# Fitting a helical minibinder to a thioredoxin family protein

A binder at this site has to cover hydrophobic side chains while accommodating the charges and exposed backbone beside them, and polar groups are costly to bury without a partner. The site is built from strands, loops and helices of a thioredoxin family protein from a Bacteroidota bacterium, and the sequence used may be one domain of it.

Target sequence: MKFWQVFLPLSLSAQIAWQPLHLAFERARYQDRLLLIYFYTPWCSPCVLMDQHSWAHPVIATYATANFHCVRLNAEDRDSLPFNGSLFPYLPELHANQLAYLLLEGKMEYPALVVMDPSGTVLLKLHGLIPVRLLDEILRYFGGGFYRSMSWEAFRKTYPSQL

Starting design, an 80-residue minibinder: DEDDYEDLLEIVIAIYDNAKYLSDFSEVEDLIEQLASIARQLKELEEDPDSESQREIAKDQFRLTFEKLKEKLEEILEKQ

This is the structural model for those sequences.
Amino acid sequence: MKFWQVFLPLSLSAQIAWQPLHLAFERARYQDRLLLIYFYTPWCSPCVLMDQHSWAHPVIATYATANFHCVRLNAEDRDSLPFNGSLFPYLPELHANQLAYLLLEGKMEYPALVVMDPSGTVLLKLHGLIPVRLLDEILRYFGGGFYRSMSWEAFRKTYPSQL
Amino acid sequence: DEDDYEDLLEIVIAIYDNAKYLSDFSEVEDLIEQLASIARQLKELEEDPDSESQREIAKDQFRLTFEKLKEKLEEILEKQ
Repeated sequence: MKFWQVFLPLSLSAQIAWQPLHLAFERARYQDRLLLIYFYTPWCSPCVLMDQHSWAHPVIATYATANFHCVRLNAEDRDSLPFNGSLFPYLPELHANQLAYLLLEGKMEYPALVVMDPSGTVLLKLHGLIPVRLLDEILRYFGGGFYRSMSWEAFRKTYPSQL
Repeated sequence: DEDDYEDLLEIVIAIYDNAKYLSDFSEVEDLIEQLASIARQLKELEEDPDSESQREIAKDQFRLTFEKLKEKLEEILEKQ
């Protein structure tokens, strides 16, 4: 009987495989994928909408997990965050975790999205809500490598999101 | 079309000033703040000649978020 192979439960979690930044960065040295870093706070209403409607979308979650090292970072995390051999604490004077402050270069506006290559070069930094169709196009533009050979305008015209 | 505007932040401020008296202003306040954030980023990117892709992505982000605001404002005005 061959039916056991048909019933593998792959559908229990259509969620992004979020990982800590320090592990994502270490893995990027051995797996040539871009880093996808999402910055949020628990009180940010547009962030909650992105979580529920964009990041939870099966097409987004599947593509992001397969093509990026994905990081979800609470910019106001009260726990110290490890990165590059150091611990980055919450700083009350910044109302933010120091690691998020450094990565966003002091622009603490949420949601925020950073796409970074394995060498640490920032390819994209966006502040503000990203609708799901645009997020799908952004992920495919960078995750598919099109950013190296096509302008954004040419890419969107050629490969629009089906969402 | 957003391409006709030279200072998107001034436009967002004008929208805020006209919308703040609506009884349901809280429903659009977040969207207006998000547009302001995107507009500030676009203004910074004007000065970076190597940011063409990022500028174009941020313009699309502004346009799509602005369309959401228009839809929400129309809903609010129909209920009033």

All structures and outcomes here were computed, with each variant judged at its predicted interface, and none was measured.

At the start, the binder's second helix lay against target P46, the charged K107 and E109, and the backbone from K125 to L129. Its third helix met that backbone too, and covered a hydrophobic patch including target L126, L134, I138, F142 and W152.

## 1. I to Y at position 57

Mutating I to Y at position 57, in the binder's third helix, ranked far worse than the starting design. The isoleucine had nestled among target L126, I138, F142 and W152. The variant could not be placed reliably, so it is only an inference that the larger, more polar tyrosine did not fit.

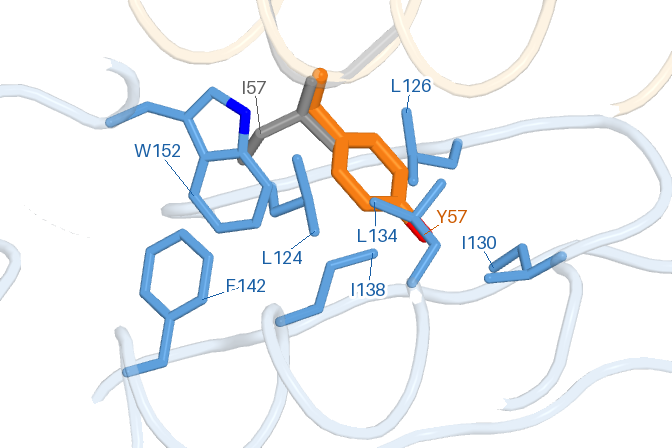
I to Y at position 57, laid onto the earlier pose, with the old side chain gray, the new one orange and target residues, including L126, I138, F142 and W152, blue. Only one of the repeated predictions is pictured each time, with dashes for its possible hydrogen bonds; only those that persist from model to model count as bonds in the text.

## 2. Q to E at position 41

Q to E at position 41, in the second helix, was predicted to weaken binding. The glutamine had hydrogen-bonded to the backbone of target K125 and H127. Glutamate instead formed salt bridges with target K107 and K125, while binder E44 lost its own bridge to K107. The new ion pairs apparently did not repay those losses.

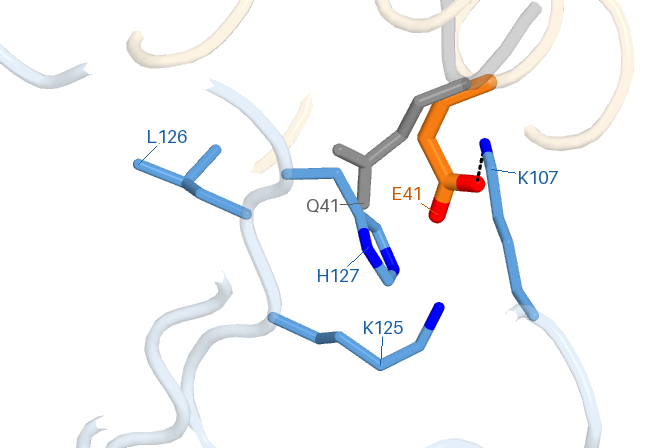
Q to E at position 41, with target K107, K125, L126 and H127.

## 3. Q to F at position 34

The calculation disfavored Q to F at position 34, also in the second helix. The ring kept glutamine's contacts with target P46, G128 and L129 and reached P111, but gave up hydrogen bonds to the backbone of target Y110 and L129. Extra packing seemed a poor substitute.

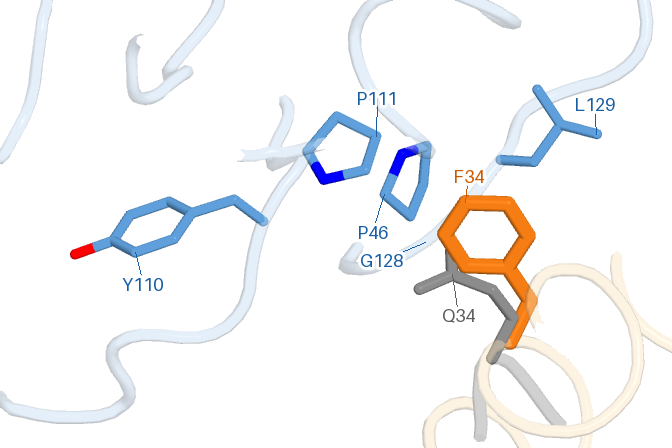
Q to F at position 34, with target P46, Y110, P111, G128 and L129.

## 4. E to D at position 56

E to D at position 56, in the third helix, left the ranking about the same and was not kept. The shorter acid still rested on target W152, and its proximity to the like-charged target E153 had no evident cost.

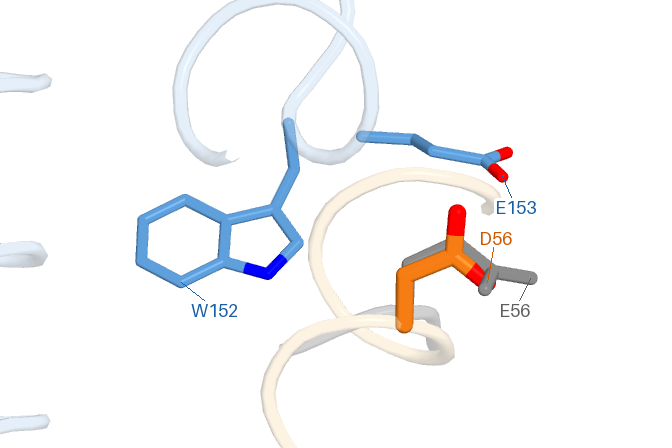
E to D at position 56, beside target W152 and E153.

## 5. Q to E at position 34

The variant with Q to E at position 34 underperformed in silico. Glutamate touched only target L129 and made no backbone hydrogen bonds, and binder D30 came away from target P46. Glutamate has nearly glutamine's shape, so its charge or its lack of a hydrogen-bond donor was the likely problem.

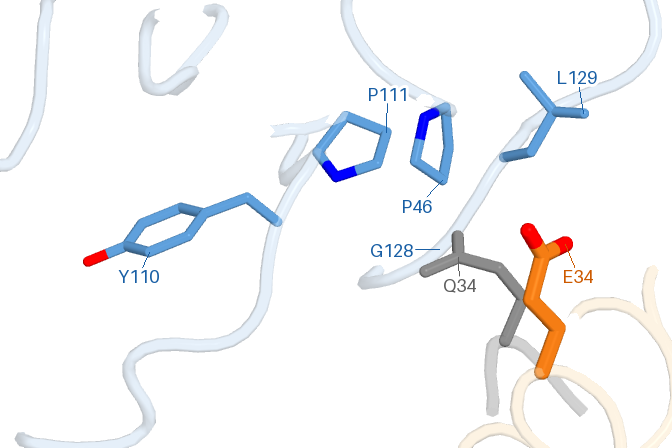
Q to E at position 34, with target P46, Y110, G128 and L129.

## 6. Q to L at position 54

Q to L at position 54, in the third helix, ranked about level with the starting design and was not carried forward. Leucine stayed against target L124 but lost the hydrogen bond to the target K125 backbone. That bond may have been dispensable, or offset by a new salt bridge between binder E67 and target R133.

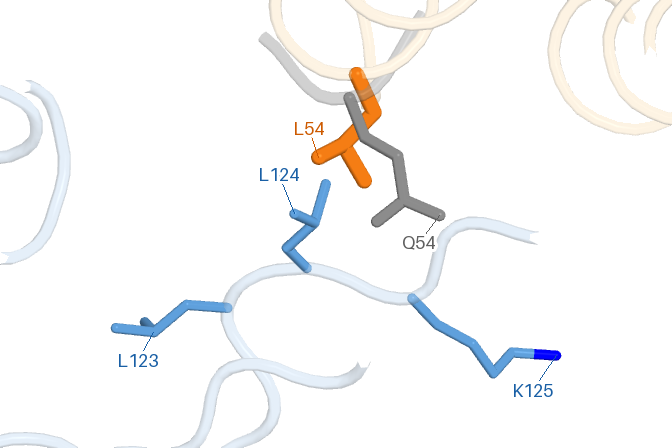
Q to L at position 54, with target L123, L124 and K125.

## 7. I to V at position 57

I to V at position 57 was inferior by the score. Valine retained target L126, I138 and W152 and picked up L124, but no longer reached F142. Being a carbon smaller, it probably left the pocket underfilled.

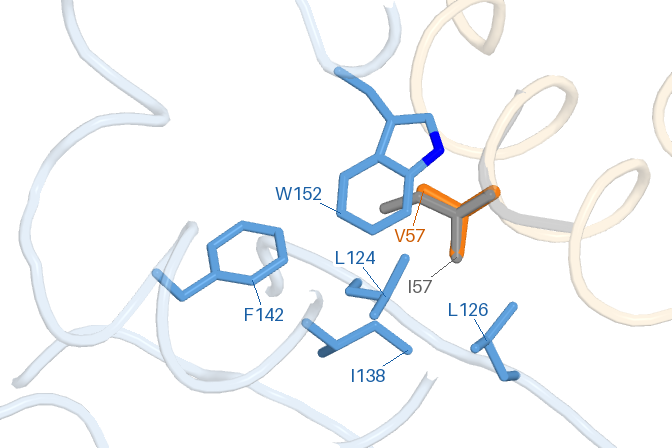
I to V at position 57, among target L124, L126, I138, F142 and W152.

## 8. D to M at position 60

D to M at position 60, in the third helix, was strongly disfavored by the calculation. The aspartate had made a hydrogen bond to target W152 and a salt bridge with target R156. Losing this polar anchor is a plausible cause, though the variant gave no trustworthy complex to inspect.

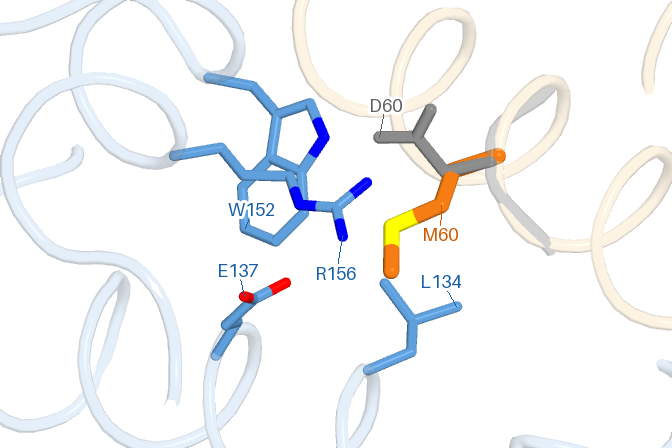
D to M at position 60, laid onto the earlier pose, with target L134, E137, W152 and R156.

## 9. Q to L at position 34

Q to L at position 34 was predicted to weaken binding greatly. Leucine lay against target G128 and L129 without hydrogen bonds, and neither it nor binder D30 touched target P46. This again suggested that the target's loop backbone needed a polar partner.

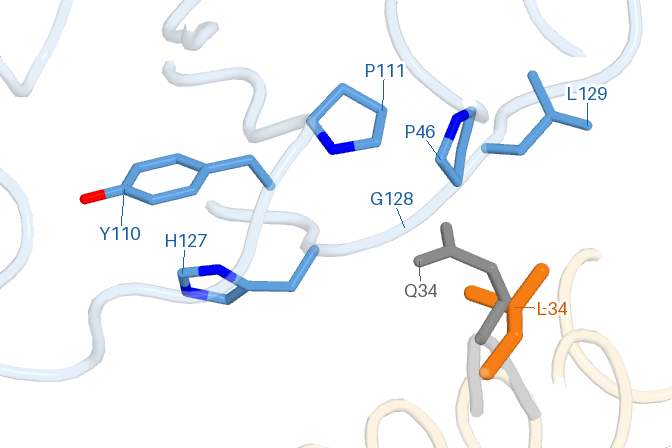
Q to L at position 34, with target P46, Y110, G128 and L129.

## 10. Q to L at position 61

Q to L at position 61, in the third helix, outperformed the starting design in silico and gave the best design so far. The glutamine had hydrogen-bonded to the backbone of target H127, G128 and L129 and touched L134. Leucine kept L134 and packed against target L126, G128 and I130.

Here hydrophobic burial apparently outweighed the lost hydrogen bonds, which also included those from binder Q34 to target Y110 and from binder Q41 to target H127. The same mutation had thus been neutral at position 54, damaging at 34 and helpful at 61, so a backbone hydrogen bond alone did not mark a glutamine as essential.

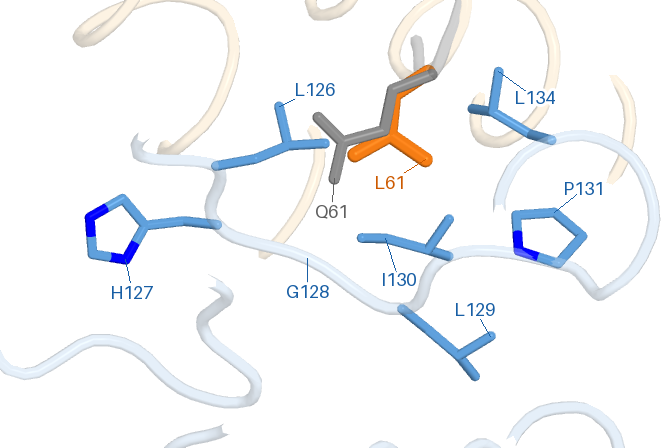
Q to L at position 61, with target L126, H127, G128, L129, I130 and L134.

## 11. S to T at position 53

With binder L61 carried forward, S to T at position 53 made no appreciable difference to the score and was not kept. At this third-helix position, a hydrogen bond to target Y141 gave way to packing against the same residue, seemingly an even trade.

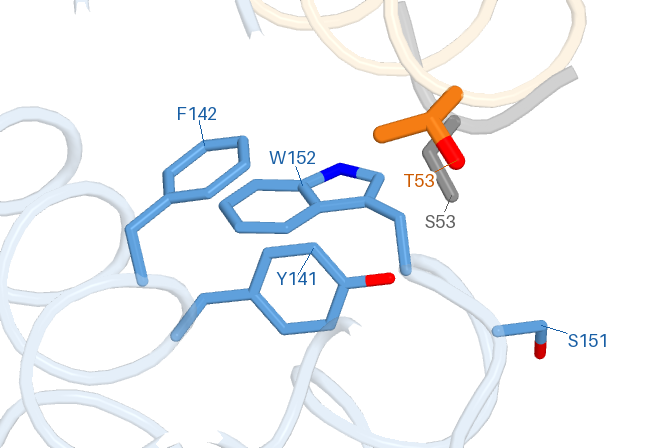
S to T at position 53, with target Y141, F142, S151 and W152.

## 12. Q to I at position 41

Q to I at position 41 ranked far worse than the best design so far. Isoleucine touched target H127 but could not replace glutamine's hydrogen bond to the target K125 backbone. As with glutamate, removing the side chain's donor beside this strand probably contributed.

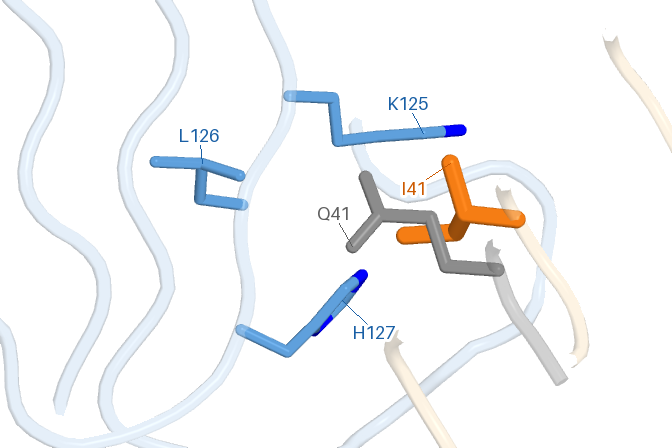
Q to I at position 41, with target K125, L126 and H127.

## 13. Q to R at position 41

Q to R at position 41 was predicted to strengthen binding, and R41 joined L61 in the best design so far. Arginine preserved the hydrogen bond to the target K125 backbone and also packed against that lysine, despite their like charges. A long side chain tipped with donors may have gained more in contact than it paid in repulsion. Binder L61 lost contact with target G128, but it had done so in the isoleucine variant too, so that did not explain the difference.

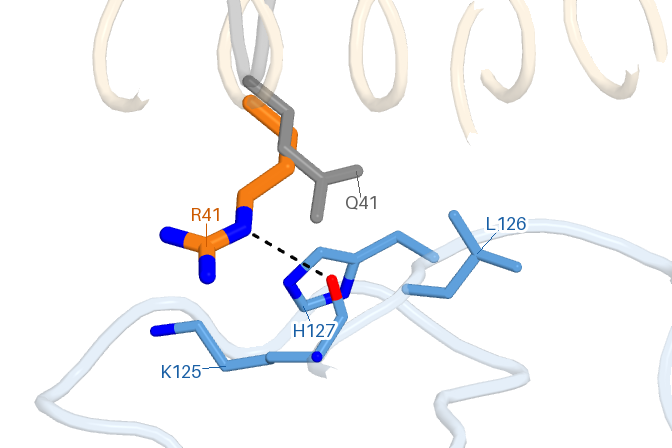
Q to R at position 41, with target K125, L126 and H127.

## 14. I to L at position 57

I to L at position 57 was far inferior by the score. The isoleucine had been surrounded by target L124, L126, I138, F142 and W152, whereas the variant had no dependable placement and so no contacts to explain the result. Because the two residues are isomers, the pocket appeared sensitive to branching as well as size.

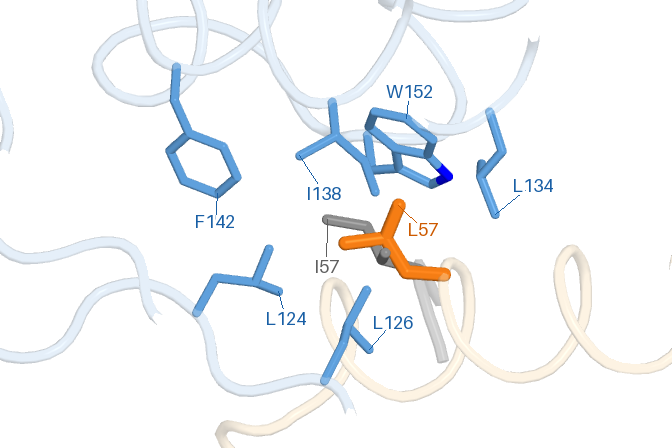
I to L at position 57, among target L124, L126, I138, F142 and W152.

## 15. Q to Y at position 34

Q to Y at position 34 underperformed by a wide margin in silico. Tyrosine still touched target P46 and G128, but the hydrogen bond to the target L129 backbone was gone. Binder D30 also lost target P46, and binder R41 its bond to target K125, suggesting that the ring disturbed the seating of the second helix.

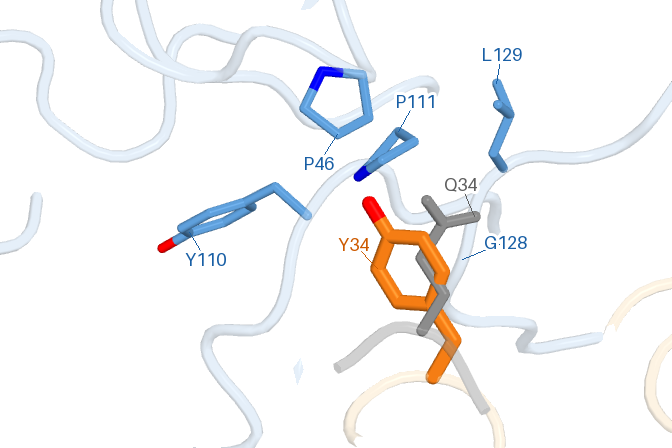
Q to Y at position 34, with target P46, Y110, G128 and L129.

## 16. E to Q at position 56

The calculation was essentially indifferent to E to Q at position 56, so the glutamate stayed. Glutamine kept the contact with target W152 and added one with target E153. Together with the aspartate variant, this suggested that neither exact length nor charge mattered much here.

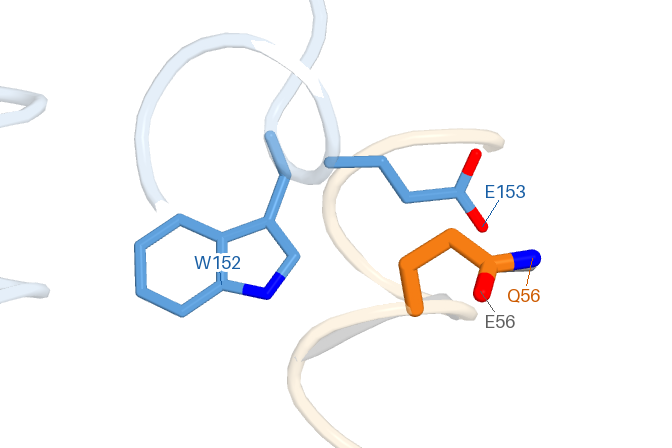
E to Q at position 56, beside target W152 and E153.

## 17. Q to N at position 34

Q to N at position 34 ranked about the same as the best design so far and was not adopted. The shorter amide no longer reached target P46, but kept the G128 contact and the hydrogen bond to the L129 backbone. It was the only replacement here that held that bond and the only one tolerated, which suggests that the bond was what mattered.

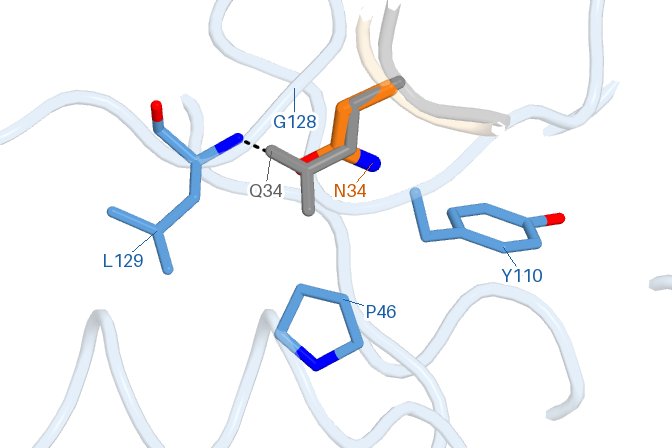
Q to N at position 34, with target P46, Y110, G128 and L129.

## The final design and what the target wants

The best design overall carried Q to L at position 61 and Q to R at position 41. It ranked far better than the start, and its interface was predicted with confidence.

Final sequence: DEDDYEDLLEIVIAIYDNAKYLSDFSEVEDLIEQLASIARRLKELEEDPDSESQREIAKDLFRLTFEKLKEKLEEILEKQ

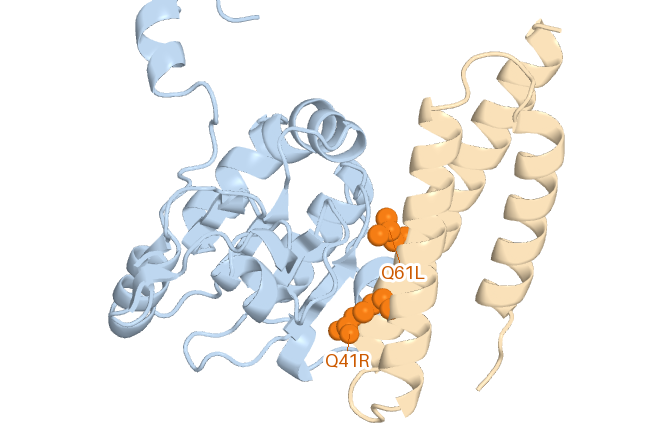
The whole final complex, with the target pale blue, the binder pale orange and the mutated binder side chains R41 and L61 as orange spheres.

Along the binder's second helix, the predictions favor side chains that hydrogen-bond to the target backbone: a neutral amide, Q or N, at position 34 for target L129, and a long donor at position 41 for target K125, with R ahead of Q. They disfavor acidic or hydrophobic replacements at either position, and aromatic rings at 34. Binder R40 and E44 formed salt bridges with target E109 and K107, respectively, but were never varied.

Along the third helix, the predictions favor closely fitted hydrophobic side chains: isoleucine at position 57, in the pocket lined by target L126, I138, F142 and W152, and leucine at position 61, against target I130 and L134. Beside them, they favor aspartate at position 60, paired with target W152 and R156. Positions 53, 54 and 56 appear more forgiving, at least of the mutations tried. The changes to avoid on this helix, by these predictions, are making position 60 nonpolar and altering the size or branching of position 57.